The site on this Lactococcus helix-turn-helix protein posed a problem of polar chemistry: a binder had to satisfy glutamates, arginines, amides and exposed backbone, with little hydrophobic surface to grip. All structures and binding effects here were computed, not measured.

Target: MNDLFYHRLKELVESSGKSANQIERELGYPRNSLNNYKLGGEPSGTRLIGLSEYFNVSPKYLMGIIDQPNDSAAINLFKTLTQE

Starting antibody Fv: VH: QVQLQQSDAELVKPGASVKISCKASGYDFVNFHTHWAKQKPEQGLEWIGYIRAKKGETKYNEKFKGKATLTADKSSSTAYMQLNSLTSEDSAVYFCKRGRYAHWGQGTTLTVSS VL: DIQMTQSPASLSVSVGETVTITCRASENVDDDLAWYQQKQGKSPQLLVYAADILEDGVPSRFSGSGSGTQYSLKINSLQSEDFGSYYCQHDYDYPWTFGGGTRLEIK

Backbone model:
Amino acid sequence: MNDLFYHRLKELVESSGKSANQIERELGYPRNSLNNYKLGGEPSGTRLIGLSEYFNVSPKYLMGIIDQPNDSAAINLFKTLTQE
Amino acid sequence: QVQLQQSDAELVKPGASVKISCKASGYDFVNFHTHWAKQKPEQGLEWIGYIRAKKGETKYNEKFKGKATLTADKSSSTAYMQLNSLTSEDSAVYFCKRGRYAHWGQGTTLTVSS
Amino acid sequence: DIQMTQSPASLSVSVGETVTITCRASENVDDDLAWYQQKQGKSPQLLVYAADILEDGVPSRFSGSGSGTQYSLKINSLQSEDFGSYYCQHDYDYPWTFGGGTRLEIK
Repeated sequence: MNDLFYHRLKELVESSGKSANQIERELGYPRNSLNNYKLGGEPSGTRLIGLSEYFNVSPKYLMGIIDQPNDSAAINLFKTLTQE
Repeated sequence: QVQLQQSDAELVKPGASVKISCKASGYDFVNFHTHWAKQKPEQGLEWIGYIRAKKGETKYNEKFKGKATLTADKSSSTAYMQLNSLTSEDSAVYFCKRGRYAHWGQGTTLTVSS
Repeated sequence: DIQMTQSPASLSVSVGETVTITCRASENVDDDLAWYQQKQGKSPQLLVYAADILEDGVPSRFSGSGSGTQYSLKINSLQSEDFGSYYCQHDYDYPWTFGGGTRLEIK
């Protein structure tokens, strides 16, 4: 079990200015889907990508693999390549 | 640990203004909404509005537009509420809170008296 | 604005009894409803959010229920520390509004 997933998800929800209910409605998730992760479940790959895109954070951050929400080096490289 | 420390009680005269502070610690203040609420002893709680310090975004309950002004200082992690043109109806306890639910300041009592 | 009508305004009950407090919204709030306990001179303390989700650390004798416009807070086997005031609040849309409160006293 990755306890850090729920902790980071909860912080993202609480800092978003939206309720978990609102986020679930916008993403098309069943009611209480986000709260149920406190029981220790892991998201599916589709769910992880959806949450990652919604909150604009790396899936690795959500899964506890890295400590920063986004990989700064990858972001800087992307910006460089798209300014051609 | 999340903490919200509000400024001390105020005793002011009608027509004056007051600025109540709410100093945050233990979390990423800049990214969280700070909400404000008013509580009179016999009338319960009213939501005043919020500020998010990141971009200075505010929203106000229409009842408090022109009465309350919400600001924030990123460097000191402090939210402020200024109340203008005070009358006895503004006498209340005022709370700040982080986000939707759990984290409330201790309250600031405002007494407006002639 | 969504109006929250909370009842009863006060209750006088004994330790060990079961209490139900109700909250009616003037429009659907779609389970965006929270319950707070407030002791005299203190800040409100969250009990329940999203209609039926118990805040961490809140005793399991508290429970929330309801949907649409009708919501309830139930306190089973009331304890001496449960006396105080209770408020519902919707967070469905702005402005957020609170119920008028319920004062729970020892009989």

Numbering runs sequentially along each chain, and residues without a heavy-chain or light-chain label belong to the target. Each variant was built on the incumbent, the best design so far, and its substitutions were kept only if it was predicted to bind better.

## Variant 1

Light-chain Ile53Trp + Asp91Leu replaced a side chain resting against target Asn32 and Asn35 and another that grazed Ser19 and Gln22. According to the structural model, binding decreased sharply. No reliable pose emerged; large hydrophobic groups may have suited these polar surroundings poorly.

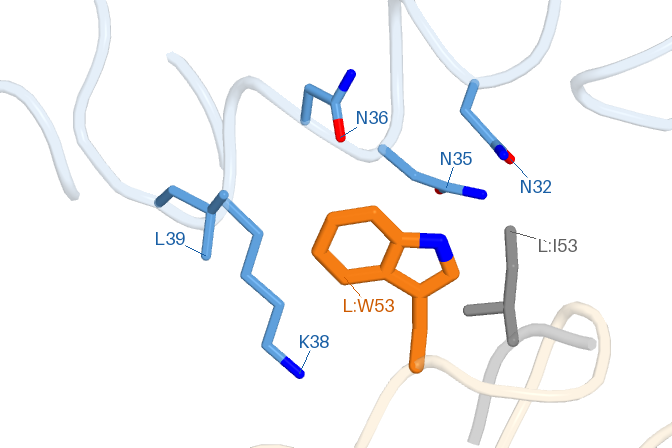
Light-chain Ile53Trp near Asn32 and Asn35, with the old side chain gray, the new one orange and target residues blue. Each close-up shows one of several predicted models, with close polar atoms joined by dashes; only those that persist from model to model count as bonds in the text.

## Variant 2

Light-chain Ala50Met + Ile53Gly altered a marginal contact with target Asn21 and the packing against Asn32 and Asn35. This variant was predicted to bind far worse. Its placement was uncertain, leaving lost packing and added backbone flexibility as possible causes.

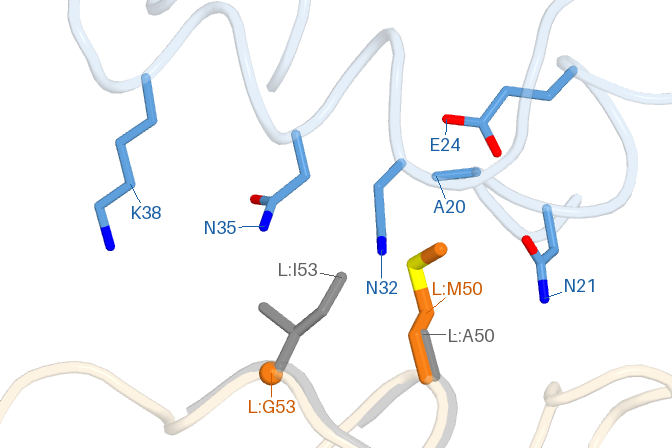
Light-chain Ala50Met + Ile53Gly near Asn21, Asn32 and Asn35.

## Variant 3

Heavy-chain Arg100Leu + light-chain Asp32Ile changed two well-connected residues. The arginine had hydrogen-bonded to the target's Gly17 backbone and Gln22 while lying along Lys18 and Ser19; the aspartate had hydrogen-bonded to Asn21 and paired with Arg25. Predicted binding fell steeply. The model found no convincing pose, plausibly because hydrocarbon side chains could supply none of those polar bonds.

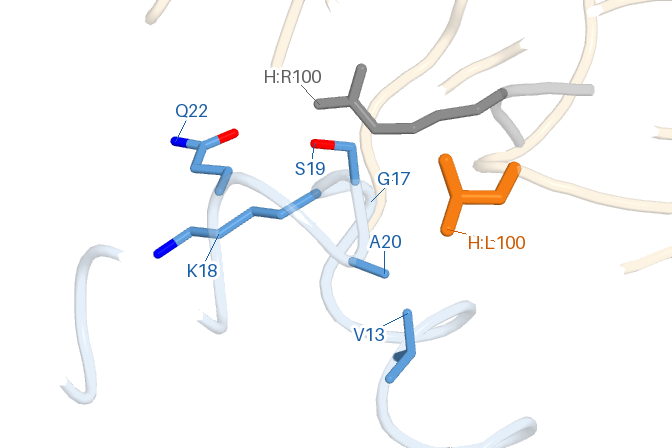
Heavy-chain Arg100Leu near Gly17, Lys18, Ser19 and Gln22.

## Variant 4

Heavy-chain Arg52Tyr + light-chain Asp56Glu involved a hydrogen bond to the target's Ser15 backbone and a salt bridge to Lys38. The modelled hold was looser than the incumbent's. Neither replacement kept a steady contact, even though glutamate preserved the charge, and a new backbone bond from light-chain Ala50 to Arg31 apparently could not compensate.

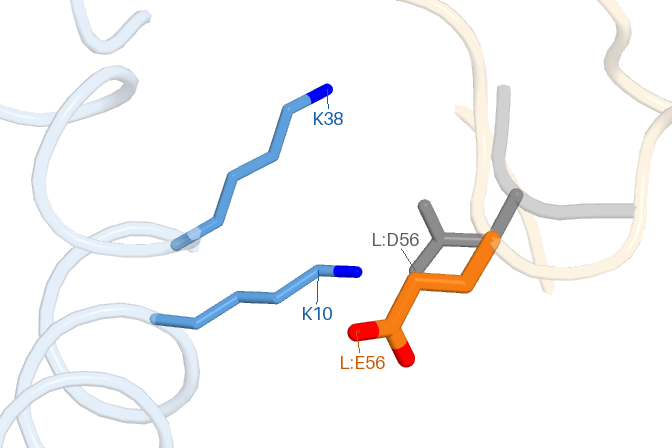
Light-chain Asp56Glu near Lys10 and Lys38.

## Variant 5

Light-chain Ala50Tyr + Ile53His revisited the positions beside target Asn21, Asn32 and Asn35. The variant was expected to bind less strongly. The tyrosine hydrogen-bonded to Asn21 and Glu24, and the histidine to Asn35, but heavy-chain Arg52 lost Ser15 and heavy-chain Arg100 lost Gln22. Local gains seemed to come at the expense of existing bonds.

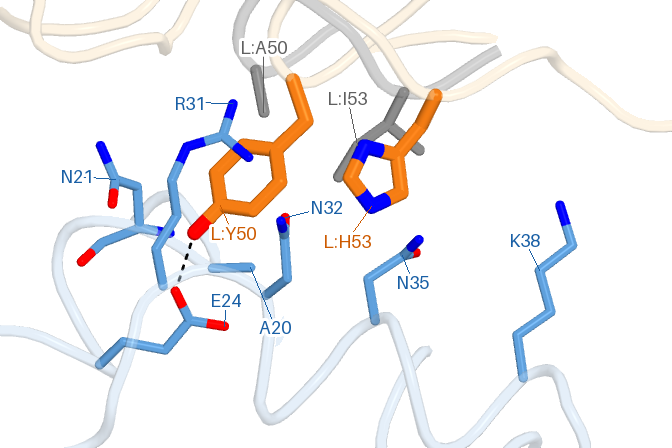
Light-chain Ala50Tyr + Ile53His near Asn21, Glu24, Asn32 and Asn35.

## Variant 6

Light-chain Asp32Lys + Ala50Pro reversed the charge facing target Arg25 and changed a residue skimming Asn21. The prediction was much poorer binding. No dependable pose remained; lysine probably repelled Arg25, and proline may have distorted its loop.

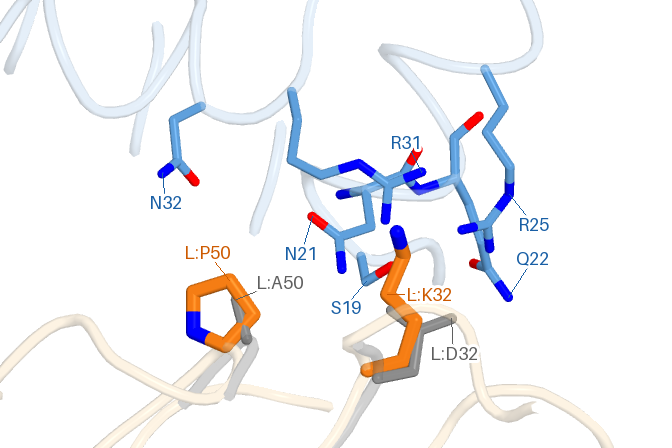
Light-chain Asp32Lys + Ala50Pro, laid onto the incumbent's pose near Asn21 and Arg25.

## Variant 7

Heavy-chain Arg100Lys + light-chain Tyr92Leu changed the arginine bridging target Gly17 and Gln22 and a tyrosine that brushed Gln22 and Arg25. In the model, binding decreased greatly. The complex could not be placed reliably, suggesting that charge alone could not replace arginine's branched hydrogen-bond donors, although the leucine may have contributed.

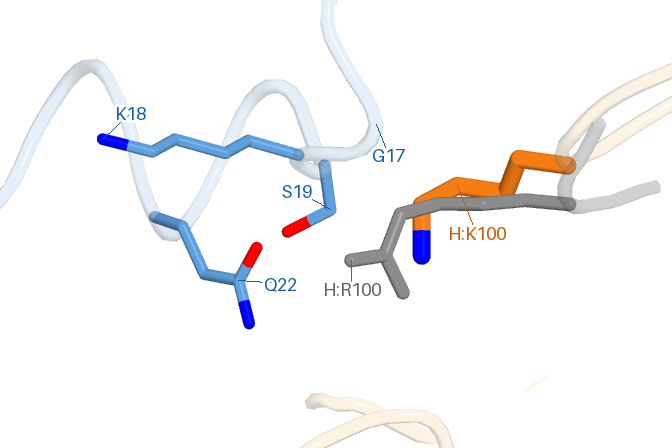
Heavy-chain Arg100Lys, laid onto the incumbent's pose near Gly17 and Gln22.

## Variant 8

Heavy-chain Arg52Pro + light-chain Asp31Glu changed residues bonded to the target's Ser15 and Asn21. This variant was predicted to bind worse. The longer glutamate kept the backbone bond to Asn21 and reached Arg31 for a salt bridge. However, proline made no steady contact and heavy-chain Arg100 released Gln22, losses that probably outweighed the gain.

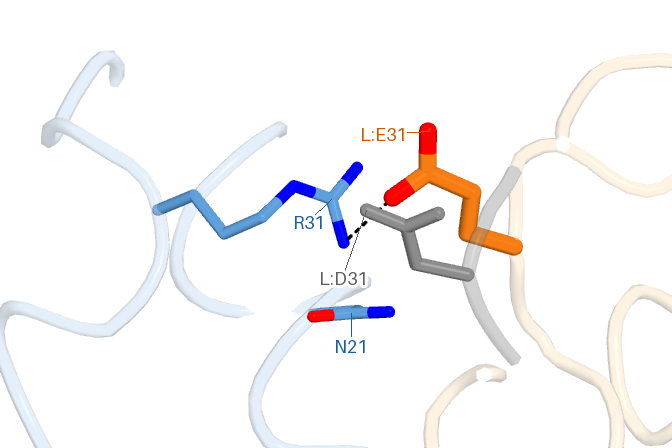
Light-chain Asp31Glu near Asn21 and Arg31.

## Variant 9

Heavy-chain Asn31Thr + Phe32Tyr replaced a residue at the fringe of target Ser15 and a ring packed against Glu14 and Ser15. The pair boosted predicted binding, and this variant became the incumbent. Threonine stayed peripheral, while tyrosine kept the packing and added a hydrogen bond to Glu11. Light-chain Ala50 and Asp52 also engaged Arg31. A hydroxyl meeting a carboxylate was the likeliest explanation, though neither substitution was tested alone.

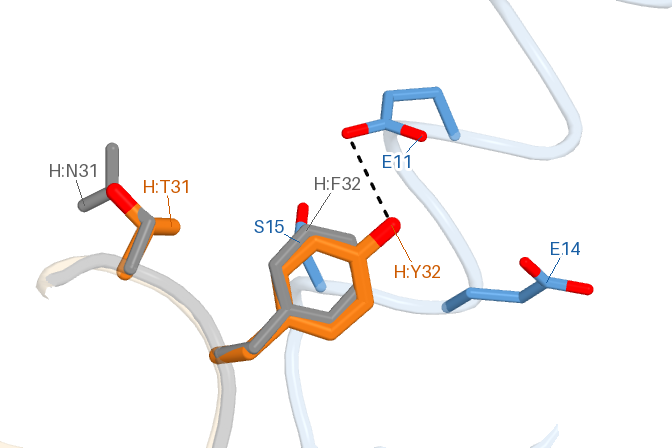
Heavy-chain Asn31Thr + Phe32Tyr near Glu11, Glu14 and Ser15.

## Variant 10

Heavy-chain Tyr32His + Arg52Lys changed that tyrosine and the donor to the target's Ser15 backbone. The computed hold loosened. Lysine preserved the backbone bond, but histidine touched only Glu14, implicating the lost Glu11 bond and reduced packing.

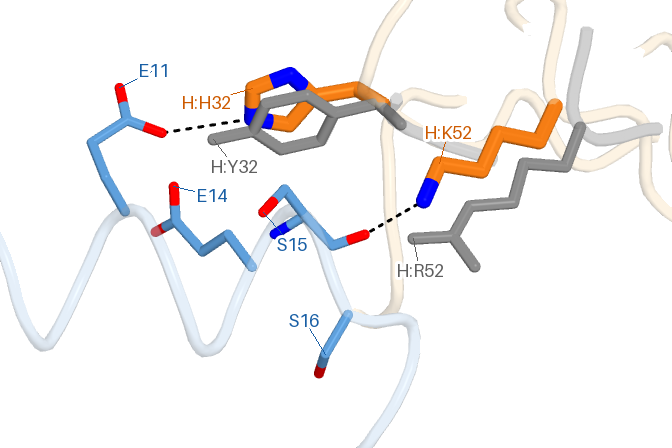
Heavy-chain Tyr32His + Arg52Lys near Glu11, Glu14 and Ser15.

## Variant 11

Heavy-chain Arg52Lys + Tyr101Ser changed the same Ser15 donor and a ring that scarcely met target Ser19. The variant was expected to bind far less strongly. Lysine again kept its bond, but serine made no lasting contact and heavy-chain Tyr32 lost Glu11. The removed ring may have supported the binding loops; its direct contact hardly explained so large a drop.

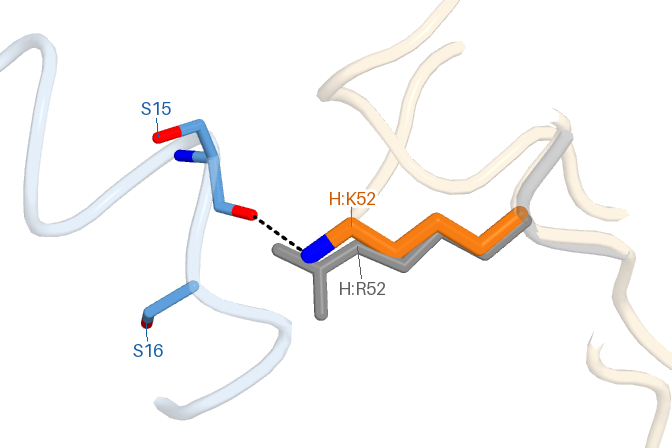
Heavy-chain Arg52Lys near Ser15 and Ser16.

## Variant 12

Heavy-chain Arg100Ser + light-chain Asp52Glu shortened the residue spanning target Gly17 to Gln22 and lengthened an acid paired with Arg31. Modelled binding was much worse. No trustworthy pose was found, and serine was presumably too short to replace the arginine's contacts.

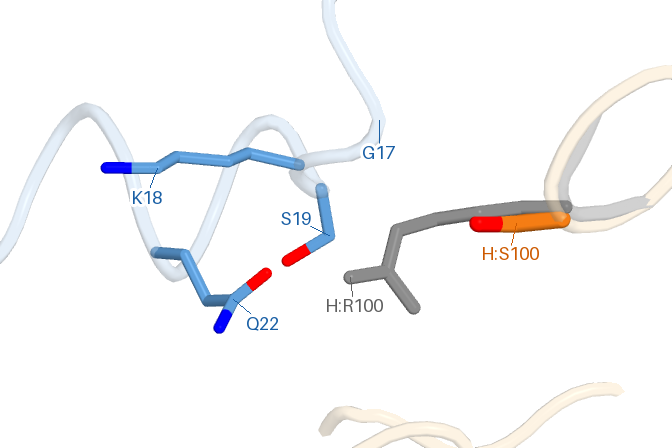
Heavy-chain Arg100Ser, laid onto the incumbent's pose near Gly17 and Gln22.

## Variant 13

Heavy-chain Arg100Thr + light-chain Ala50Trp changed that arginine again, along with an alanine whose backbone bonded to target Arg31. According to the model, binding decreased severely. The pose was again unresolved. Losing the arginine was the recurring suspect, although tryptophan might also have crowded the interface.

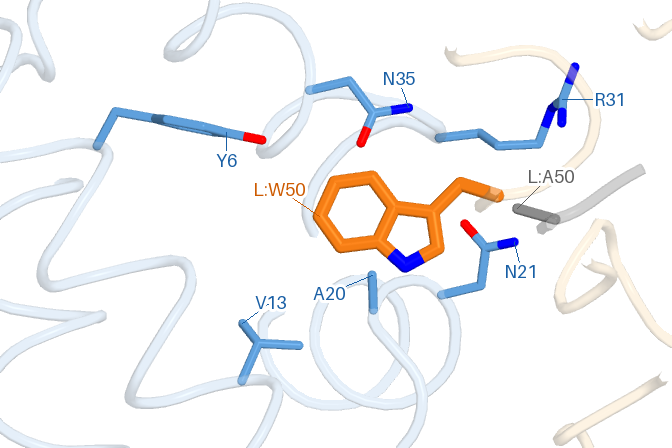
Light-chain Ala50Trp near Asn21, Arg31 and Asn35.

## Variant 14

Heavy-chain Tyr32Phe + His33Leu removed the hydroxyl bonded to target Glu11 and replaced a ring resting on Gly17. This variant was predicted to bind worse. Phenylalanine still packed against Glu14 and Ser15, and leucine against Gly17, but Glu11 went unengaged. That supported a role for the hydroxyl without clearing the leucine.

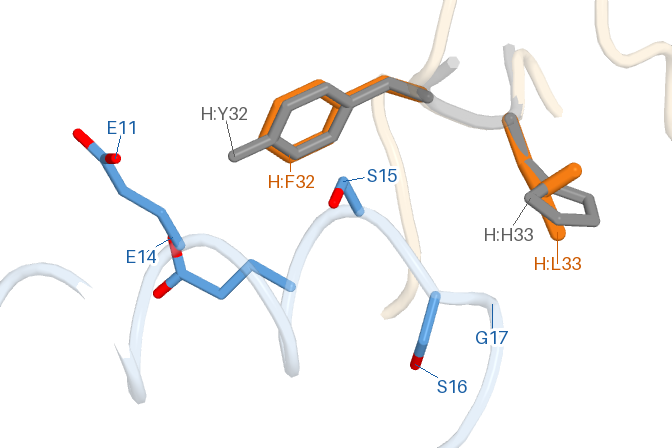
Heavy-chain Tyr32Phe + His33Leu near Glu11, Glu14, Ser15 and Gly17.

## Variant 15

Heavy-chain Tyr32His + light-chain Asp32Gln changed the partners of target Glu11 and of Asn21 and Arg25. The pair greatly reduced predicted binding. Histidine reached Glu11 this time, and glutamine hydrogen-bonded to Ser19 and Arg25, but light-chain Ala50 and Asp52 lost Arg31. A neutral amide seemed a poor substitute for the salt bridge to Arg25.

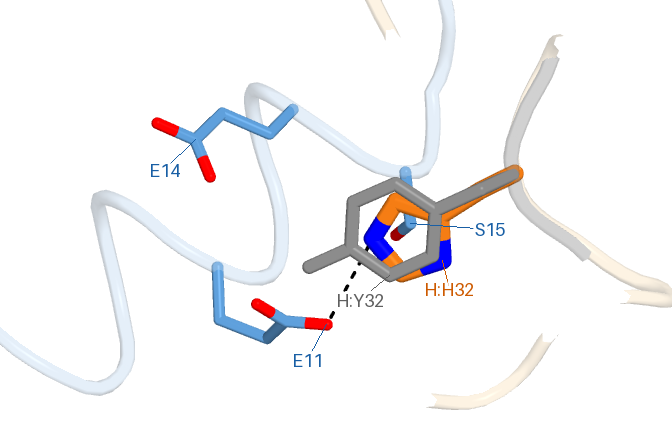
Heavy-chain Tyr32His near Glu11, Glu14 and Ser15, with the incumbent laid onto the new pose.

## Variant 16

Light-chain Asp31Lys + Tyr49Phe changed an acid that now paired with target Arg31 and a framework tyrosine hydrogen-bonded to Asn35. The modelled hold became far looser. Lysine kept the backbone bond to Asn21 and reached Asn32, while phenylalanine lay against Lys10. Heavy-chain contacts with Glu11 and Gly17 vanished, perhaps because repulsion from Arg31 and the missing hydroxyl shifted the binder.

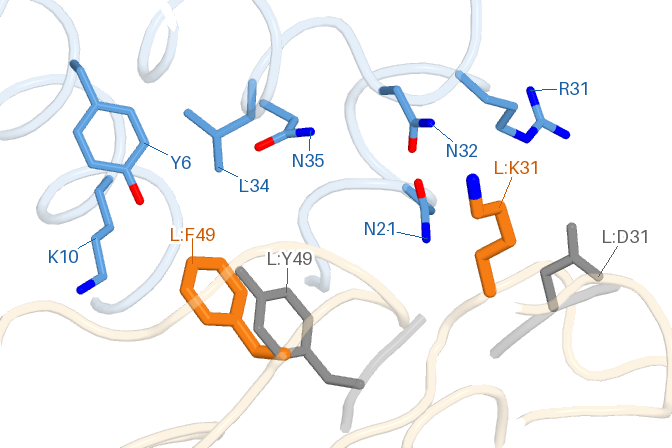
Light-chain Asp31Lys + Tyr49Phe near Lys10, Asn21, Arg31 and Asn35.

## Variant 17

Light-chain Asp31Tyr + Ile53Gln replaced the same acid and an isoleucine then resting on target Asn35. The variant was expected to bind more strongly and became the incumbent. Tyrosine gave up the salt bridge but retained the Arg31 packing and Asn21 backbone bond. Glutamine lay against Asn32, which also gained a hydrogen bond from light-chain Asp52. An aromatic ring beside arginine and an amide beside asparagine were both plausible benefits.

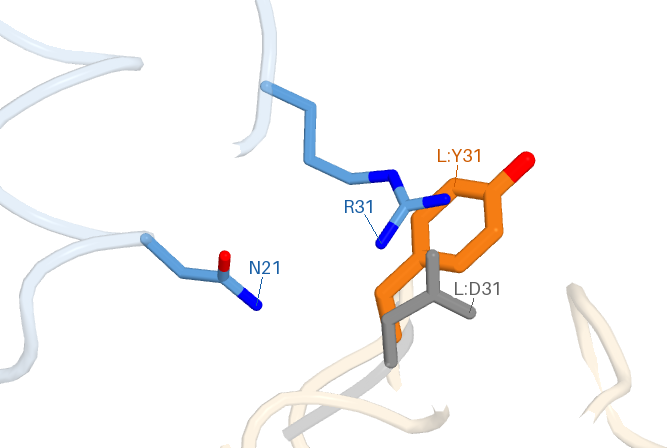
Light-chain Asp31Tyr near Asn21 and Arg31.

## Variant 18

Heavy-chain His33Leu + light-chain Asp91Gln changed the ring on target Gly17 and an acid just reaching Ser19. The prediction was poorer binding. Leucine kept the Gly17 contact, glutamine made no steady one, and light-chain Asp30 lost its backbone bond to Arg25. These modest changes did not clearly explain the decline.

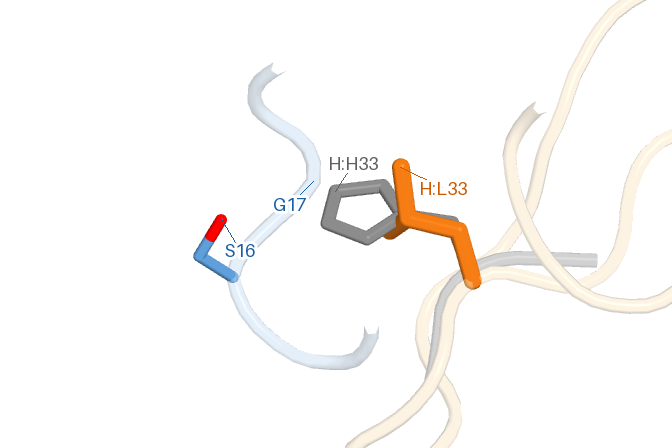
Heavy-chain His33Leu near Ser16 and Gly17.

## What the predictions favored

Variant 17 was the best overall, combining heavy-chain Asn31Thr + Phe32Tyr with light-chain Asp31Tyr + Ile53Gln. It had a confidently modelled interface and was predicted to bind far better than the start.

Final design: VH: QVQLQQSDAELVKPGASVKISCKASGYDFVTYHTHWAKQKPEQGLEWIGYIRAKKGETKYNEKFKGKATLTADKSSSTAYMQLNSLTSEDSAVYFCKRGRYAHWGQGTTLTVSS VL: DIQMTQSPASLSVSVGETVTITCRASENVDYDLAWYQQKQGKSPQLLVYAADQLEDGVPSRFSGSGSGTQYSLKINSLQSEDFGSYYCQHDYDYPWTFGGGTRLEIK

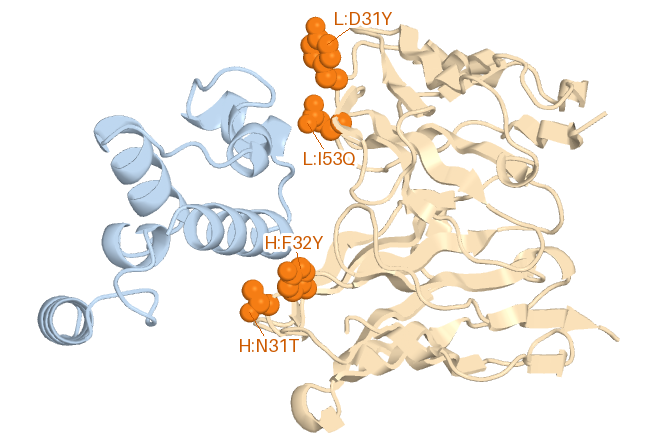
The final complex, with the target pale blue, the binder pale orange and side chains differing from the start as orange spheres.

On the heavy chain, the predictions favored Tyr32 reaching target Glu11, His33 over Gly17, Arg52 donating to the Ser15 backbone, Arg98 pairing with Glu14, and Arg100 bridging Gly17 and Gln22. On the light chain, they favored acids at 30 and 32 for target Arg25 and at 52 for Arg31, tyrosine at 31 against Arg31, a small alanine at 50, and glutamine at 53 beside Asn32.

Because substitutions came in pairs, individual effects remained inferences. Still, the predictions argued against replacing heavy-chain Arg100 or light-chain Asp32, placing lysines opposite the target's arginines, or trading established hydrogen bonds for hydrophobic bulk.